# Nanobody substitutions against a halobacterial output domain

Target, a Halobacterial output domain-containing protein from Natrialbaceae: MARDNELVLEITEAVAEREGVDIIELESSLHEAIDTEALESLLATPGVEASVTFTYCGYTVEVDGDGEIRVSEPTPDATPTKAKA

Starting nanobody, numbered sequentially along the chain: QVQLQESGGGLVQPGGSLRLSCAASGDISSLHSGGWYRQSPGKQRELVATITGGGGIIHVYSVKGRFTISRENAKNAWYLQMNSLKPEDTGVYYCHARDYGGEYSWGQGTQVTVSS

The two are predicted to dock like this:
């Protein structure tokens, strides 16, 4: 059913909470960050093996086939200028 | 109207790698996202990965950690690096683009076969 963008709103709210701002204060819309129509179509398809991962506002966002959203900060595995590893 | 030219498919052994390329031409200033769908034998066309001009990426779970999508904005091209290929990755891979107006463009498809 494509009558609203509940998933888009849920993702945006989760990221805004991590940023400590209201959703209207986010500098980029989710639609600009990812192909929201493709995401919604994917998750609306029964029997699809869906665990979707994307980057939004610098966070890693994971969406399960059940629509569960996890927002995590980027893993610091880059090579720093003074590497400890 | 956007036109897509894709390449890079072929036959590879399990565990091997392939790199698909897609180049967009025509009215490219309106591009929002590009990506790949695939159609395995007997199945519907399914999303593999998309990337926006800003670098936002979607991967379906079955390719997570094995496929990497990237985009070269200066060339209006995007790439799918496919590592650790499995026989279930066999299918026709279609390059795909969507513009800001919501219009879709598709390539003709390139065959990927993972077999001994």

Every structure and binding effect described here is computed rather than measured.

## T52S/R98K/E103R

Problem: Briefly, what does T52S/R98K/E103R do to predicted binding?

Solution: It impairs it, and no reliable pose emerges. In the starting nanobody, CDR2 Thr52 hydrogen-bonds to the backbone of target Ala33, CDR3 Arg98 forms salt bridges with target Asp35 and Glu37, and Glu103 has no stable contact. Lysine may bridge those acids less well than arginine's broad tip, but no substitution is tested alone.

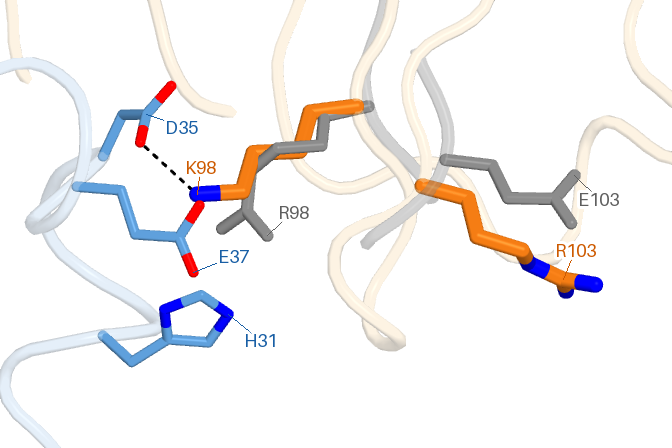
R98K and E103R near target His31, Asp35 and Glu37, with old side chains gray, new ones orange and target residues blue. Here and below, any dashes link polar atoms that lie close in one sampled model; the text goes by what most predictions agree on, which may be fewer bonds.

## G56L

Problem: Is G56L bad news for predicted binding?

Solution: Yes, binding is expected to suffer. CDR2 Gly56 grazes target Ala33 and Ile34, and with leucine the model cannot place the nanobody confidently. The loop may lack room for a side chain or need glycine's flexibility.

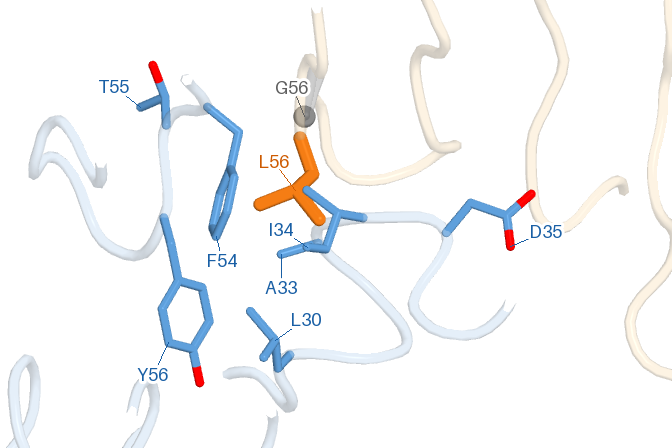
G56L laid onto the earlier pose, near target Ala33, Ile34 and Phe54.

## I58P

Problem: With I58P, is modelled binding tightened or loosened?

Solution: Greatly loosened, by the look of it. CDR2 Ile58 rests against target Ile34, Asp35, Leu39 and Val52, a mostly hydrophobic patch. Proline yields no dependable pose, perhaps because it reaches less far and distorts the backbone.

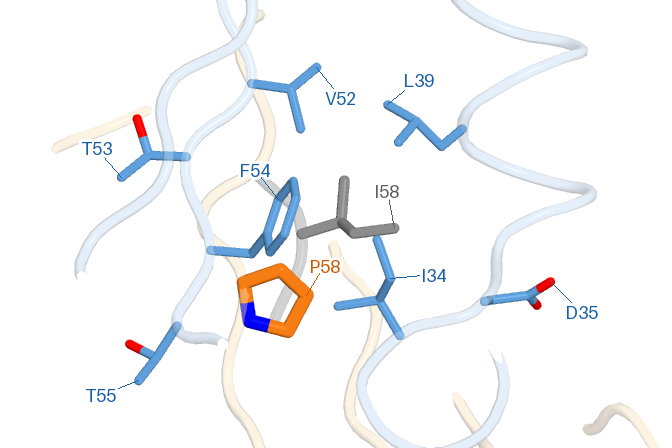
I58P laid onto the earlier pose, near target Ile34, Leu39 and Val52.

## T52H/I57A/I58L

Problem: How does T52H/I57A/I58L affect predicted binding?

Solution: It impairs it, leaving the pose uncertain. All three sit in CDR2, where Ile57 only brushes target Thr53 and Phe54. Histidine might crowd target Ala33 and Ile34, or leucine might fit Ile58's patch poorly; the effects cannot be separated.

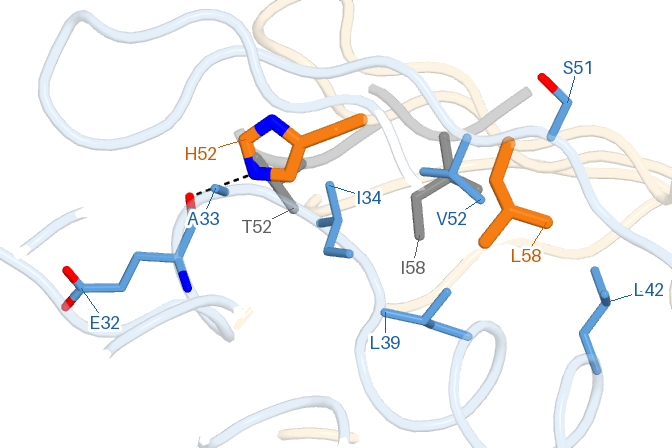
I58L and T52H near target Ala33, Ile34, Leu39 and Val52.

## I57T

Problem: Does I57T spell trouble for predicted binding?

Solution: No, it is about neutral. Like isoleucine, the nanobody's Thr57 skims target Thr53 and Phe54, and it also brushes Ile34. Such light contact apparently tolerates a smaller, polar residue. The starting design stays.

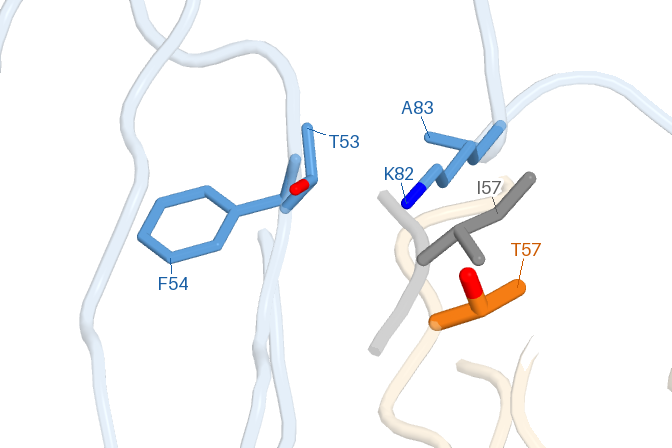
I57T near target Thr53 and Phe54.

## I58M

Problem: Is the computed grip tighter or looser with I58M?

Solution: Tighter, it appears. The nanobody's Met58 keeps target Ile34, Leu39 and Val52, and trades Asp35 for Phe54. A flexible, unbranched side chain plausibly fits this hydrophobic patch better.

Nearby, nanobody Thr50 now meets target Asp35, His59 gains a backbone hydrogen bond with target Thr53, and Thr52 moves its hydrogen bond from the backbone of target Ala33 to that of Glu32. I58M is carried forward.

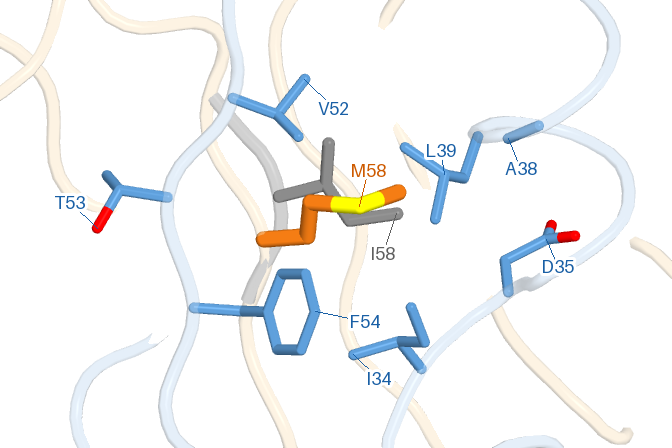
I58M among target Ile34, Leu39, Val52 and Phe54.

## T52V/H59Y

Problem: In brief, what is the predicted effect of T52V/H59Y on binding?

Solution: It improves it over the best design so far. Nanobody Val52 gives up threonine's hydrogen bond but adds target Ala33 and Asp35 to its contact with Ile34. Tyr59 keeps the backbone bond to target Thr53, though it loses histidine's packing there. Valine's similar shape and nonpolar surface may help, but credit cannot be divided. Both are kept.

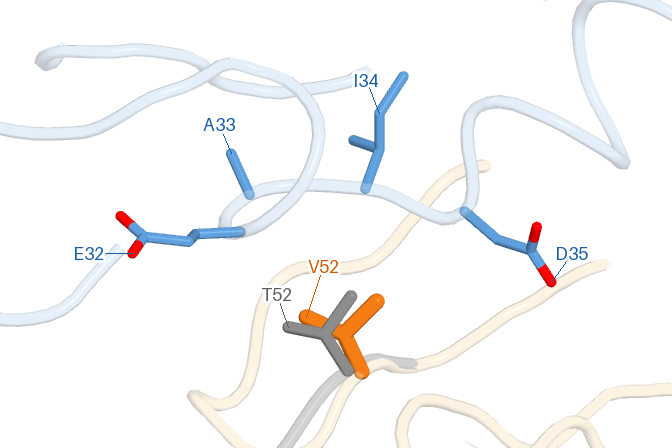
T52V beside target Ala33, Ile34 and Asp35.

## G56F

Problem: Is G56F bad news for modelled binding?

Solution: Yes, predicted binding suffers severely. Nanobody Gly56 lies just against target Ala33, and phenylalanine leaves no credible pose. As with leucine, bulk or lost backbone freedom could be responsible.

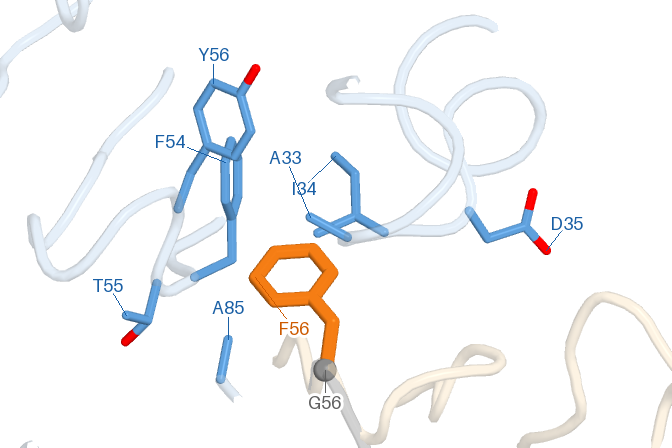
G56F laid onto the earlier pose, near target Ala33, Ile34 and Phe54.

## G34T

Problem: Does G34T tighten or loosen predicted binding?

Solution: Seemingly neither. Neither glycine nor threonine at this CDR1 position steadily touches the target. Nanobody His32 loses its packing against target Asp35, and Val52 against target Ala33, at little apparent cost. G34T is not kept.

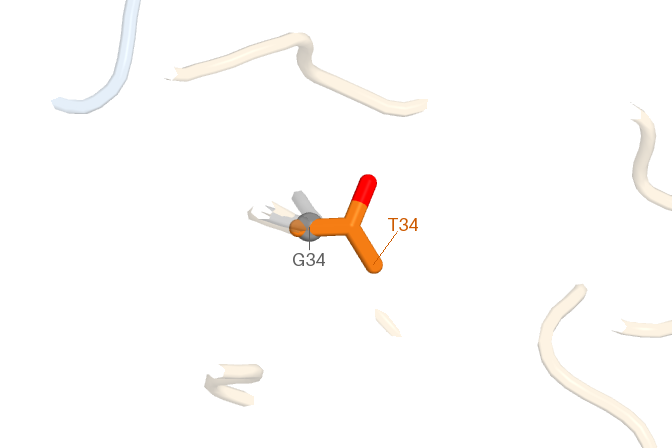
G34T, with no target residue close enough to draw.

## S33W/G55S

Problem: Briefly, how does predicted binding respond to S33W/G55S?

Solution: It falls sharply. CDR1 Ser33 hydrogen-bonds to target Asp35, whereas tryptophan only leans against it. The pose shifts, and nanobody His32 loses its bond to the backbone of target His31. Replacing a small hydroxyl with a large ring is a plausible cause, although Ser55, which like glycine makes no stable contact, could alter CDR2's shape.

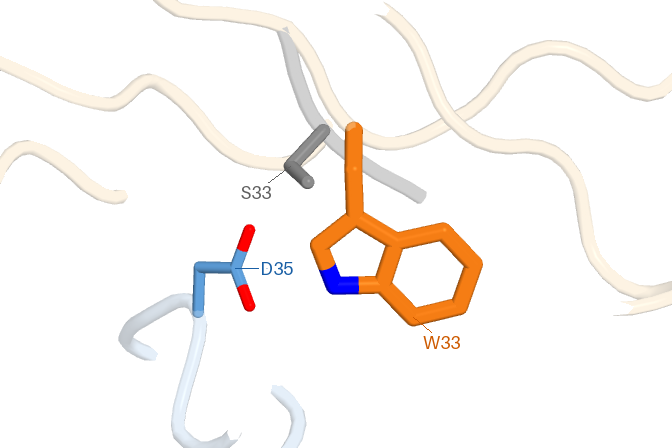
S33W beside target Asp35.

## V52Y/I57M/Y59F

Problem: Does V52Y/I57M/Y59F hurt modelled binding?

Solution: Yes, heavily, and no trustworthy pose is found. Tyrosine may be too large for nanobody Val52's place against target Ala33, Ile34 and Asp35. Ile57 touches only lightly and Tyr59 bonds through its backbone, so their substitutions look milder, but neither is ruled out.

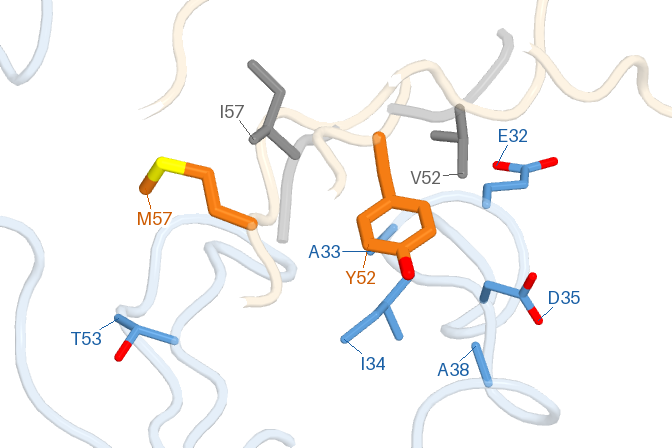
V52Y and I57M near target Ala33, Ile34, Asp35 and Thr53.

## G102I

Problem: With G102I, is predicted binding tightened or loosened?

Solution: Apparently neither. This CDR3 position makes no lasting contact with either residue. Nanobody Arg98 loses its salt bridge to target Glu37, and His32 and Val52 lose some packing, yet the outcome hardly moves. The best design so far stands.

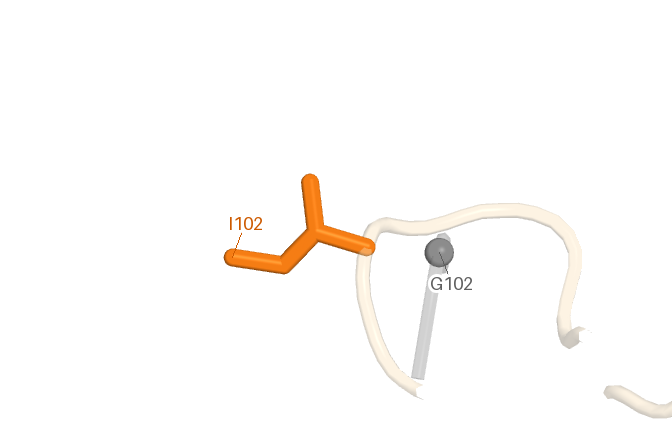
G102I, with no target residue within drawing range.

## H32R/I57T/G102I

Problem: In short, what does H32R/I57T/G102I do to computed binding?

Solution: It improves it. CDR1 His32 bonds to the backbone of target His31 and rests on Asp35. Arginine keeps that bond, adds hydrogen bonds to the Ile34 backbone and Thr36, and forms a salt bridge with Glu37. Its long, positive side chain suits this acidic stretch.

Nanobody Thr57 touches lightly, Ile102 makes no stable contact, and Val52 slips off target Ala33. Since I57T and G102I were each neutral earlier, H32R is the likely contributor, though it is never tested alone. All three are carried forward.

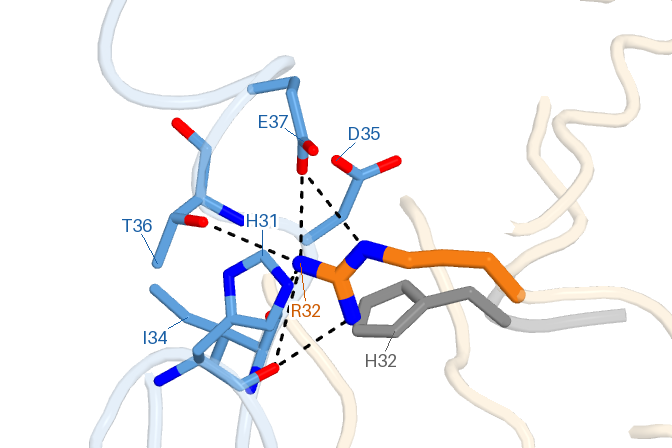
H32R with target His31, Ile34, Thr36 and Glu37.

## T50Q/V52A

Problem: Is T50Q/V52A bad news for predicted binding?

Solution: Yes, it falls far below the best design so far, with no settled pose. Nanobody Thr50 sits against target Asp35, and Val52 against Ile34 and Asp35. Glutamine may crowd that spot, while alanine may leave a gap.

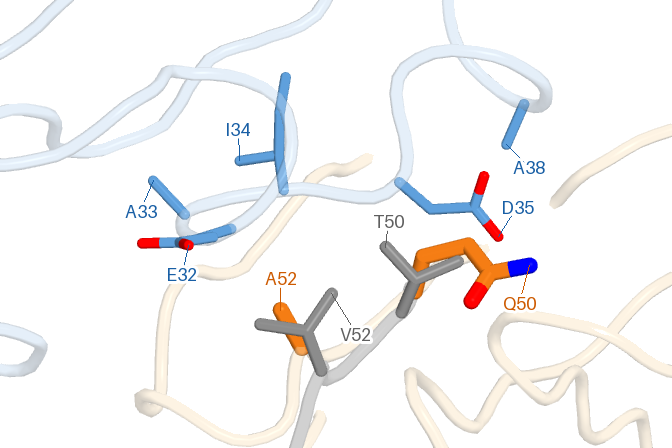
V52A and T50Q near target Ile34, Asp35 and Ala38.

## R32N/S33A/V52Y

Problem: Does R32N/S33A/V52Y tighten or loosen the modelled hold?

Solution: It appears to loosen it greatly. Nanobody Asn32 replaces arginine's network with a hydrogen bond to target Asp35, Ala33 loses serine's contact with that acid, and Tyr52 meets target Ile34 and Ala38.

The pose shifts: nanobody Thr50 leaves target Asp35, and Met58 trades target Ile34 and Ala38 for Leu42. New backbone bonds from nanobody Thr57 and Tyr59 to target Thr53 and Ser51, respectively, evidently do not compensate.

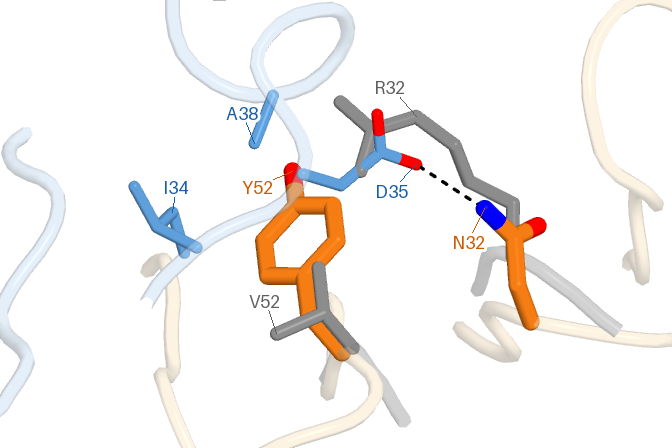
V52Y and R32N near target Ile34, Asp35 and Ala38, with the old binder laid onto the new pose.

## G56Y/M58K

Problem: Briefly, what is expected of binding with G56Y/M58K?

Solution: It is badly impaired, and the pose is unresolved. Nanobody Met58 nestles among target Ile34, Ala38, Leu39, Val52 and Phe54, where lysine would probably bury a charge. Tyrosine also replaces Gly56, near target Ala33, where other large residues fare poorly. Either could suffice.

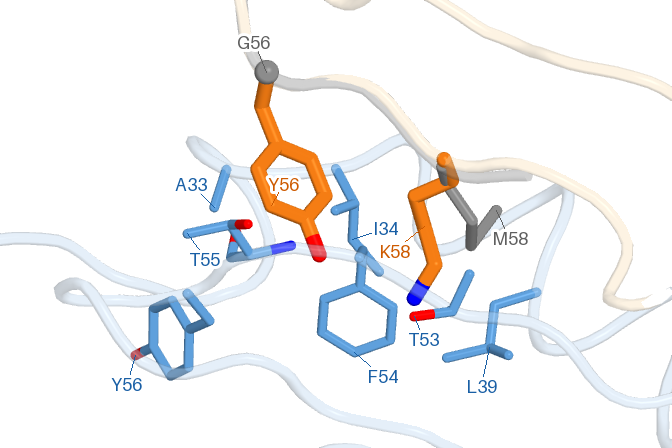
M58K and G56Y laid onto the earlier pose, near target Ala33, Ile34, Leu39 and Phe54.

## The best design overall

The best design carries H32R/T52V/I57T/I58M/H59Y/G102I. Its predicted binding is far better than the starting nanobody's, and its interface is modelled with confidence.

Final sequence: QVQLQESGGGLVQPGGSLRLSCAASGDISSLRSGGWYRQSPGKQRELVATIVGGGGTMYVYSVKGRFTISRENAKNAWYLQMNSLKPEDTGVYYCHARDYGIEYSWGQGTQVTVSS

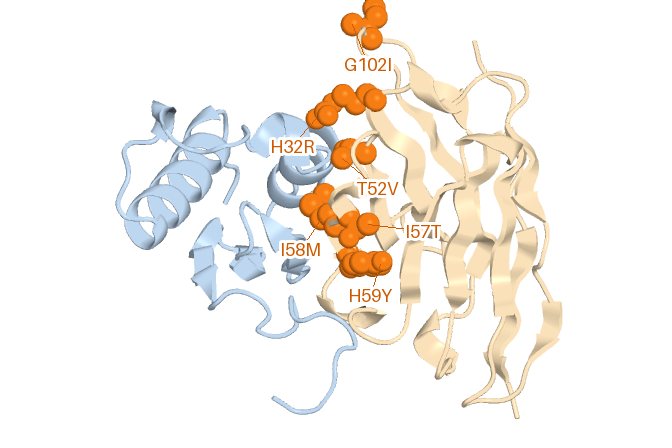
The final complex, with the target pale blue, the binder pale orange and side chains that differ from the start as orange spheres.

## What this target wants

Along the target's His31 to Glu37 stretch, the predictions favor positive charge and hydrogen-bond donors: nanobody Arg32 reaching Glu37, Arg98 pairing with Asp35, and a small Ser33 bonding to Asp35. Compact Thr50 and Val52 fit alongside.

For the hydrophobic patch around target Ile34, Leu39, Val52 and Phe54, they favor flexible, nonpolar Met58. Nanobody Tyr59 and framework Tyr61 make backbone bonds to target Thr53 and Ser51, respectively, while framework Lys64 forms a salt bridge with target Glu62.

Nanobody positions 34, 57 and 102 tolerate the substitutions tried singly. The predictions argue against bulky replacements for Gly56 and proline at 58. With less certainty, because they come only in combinations, they also disfavor lysine at 58, large rings at 33 or 52, shrinking residue 52, lengthening residue 50 and giving up either arginine.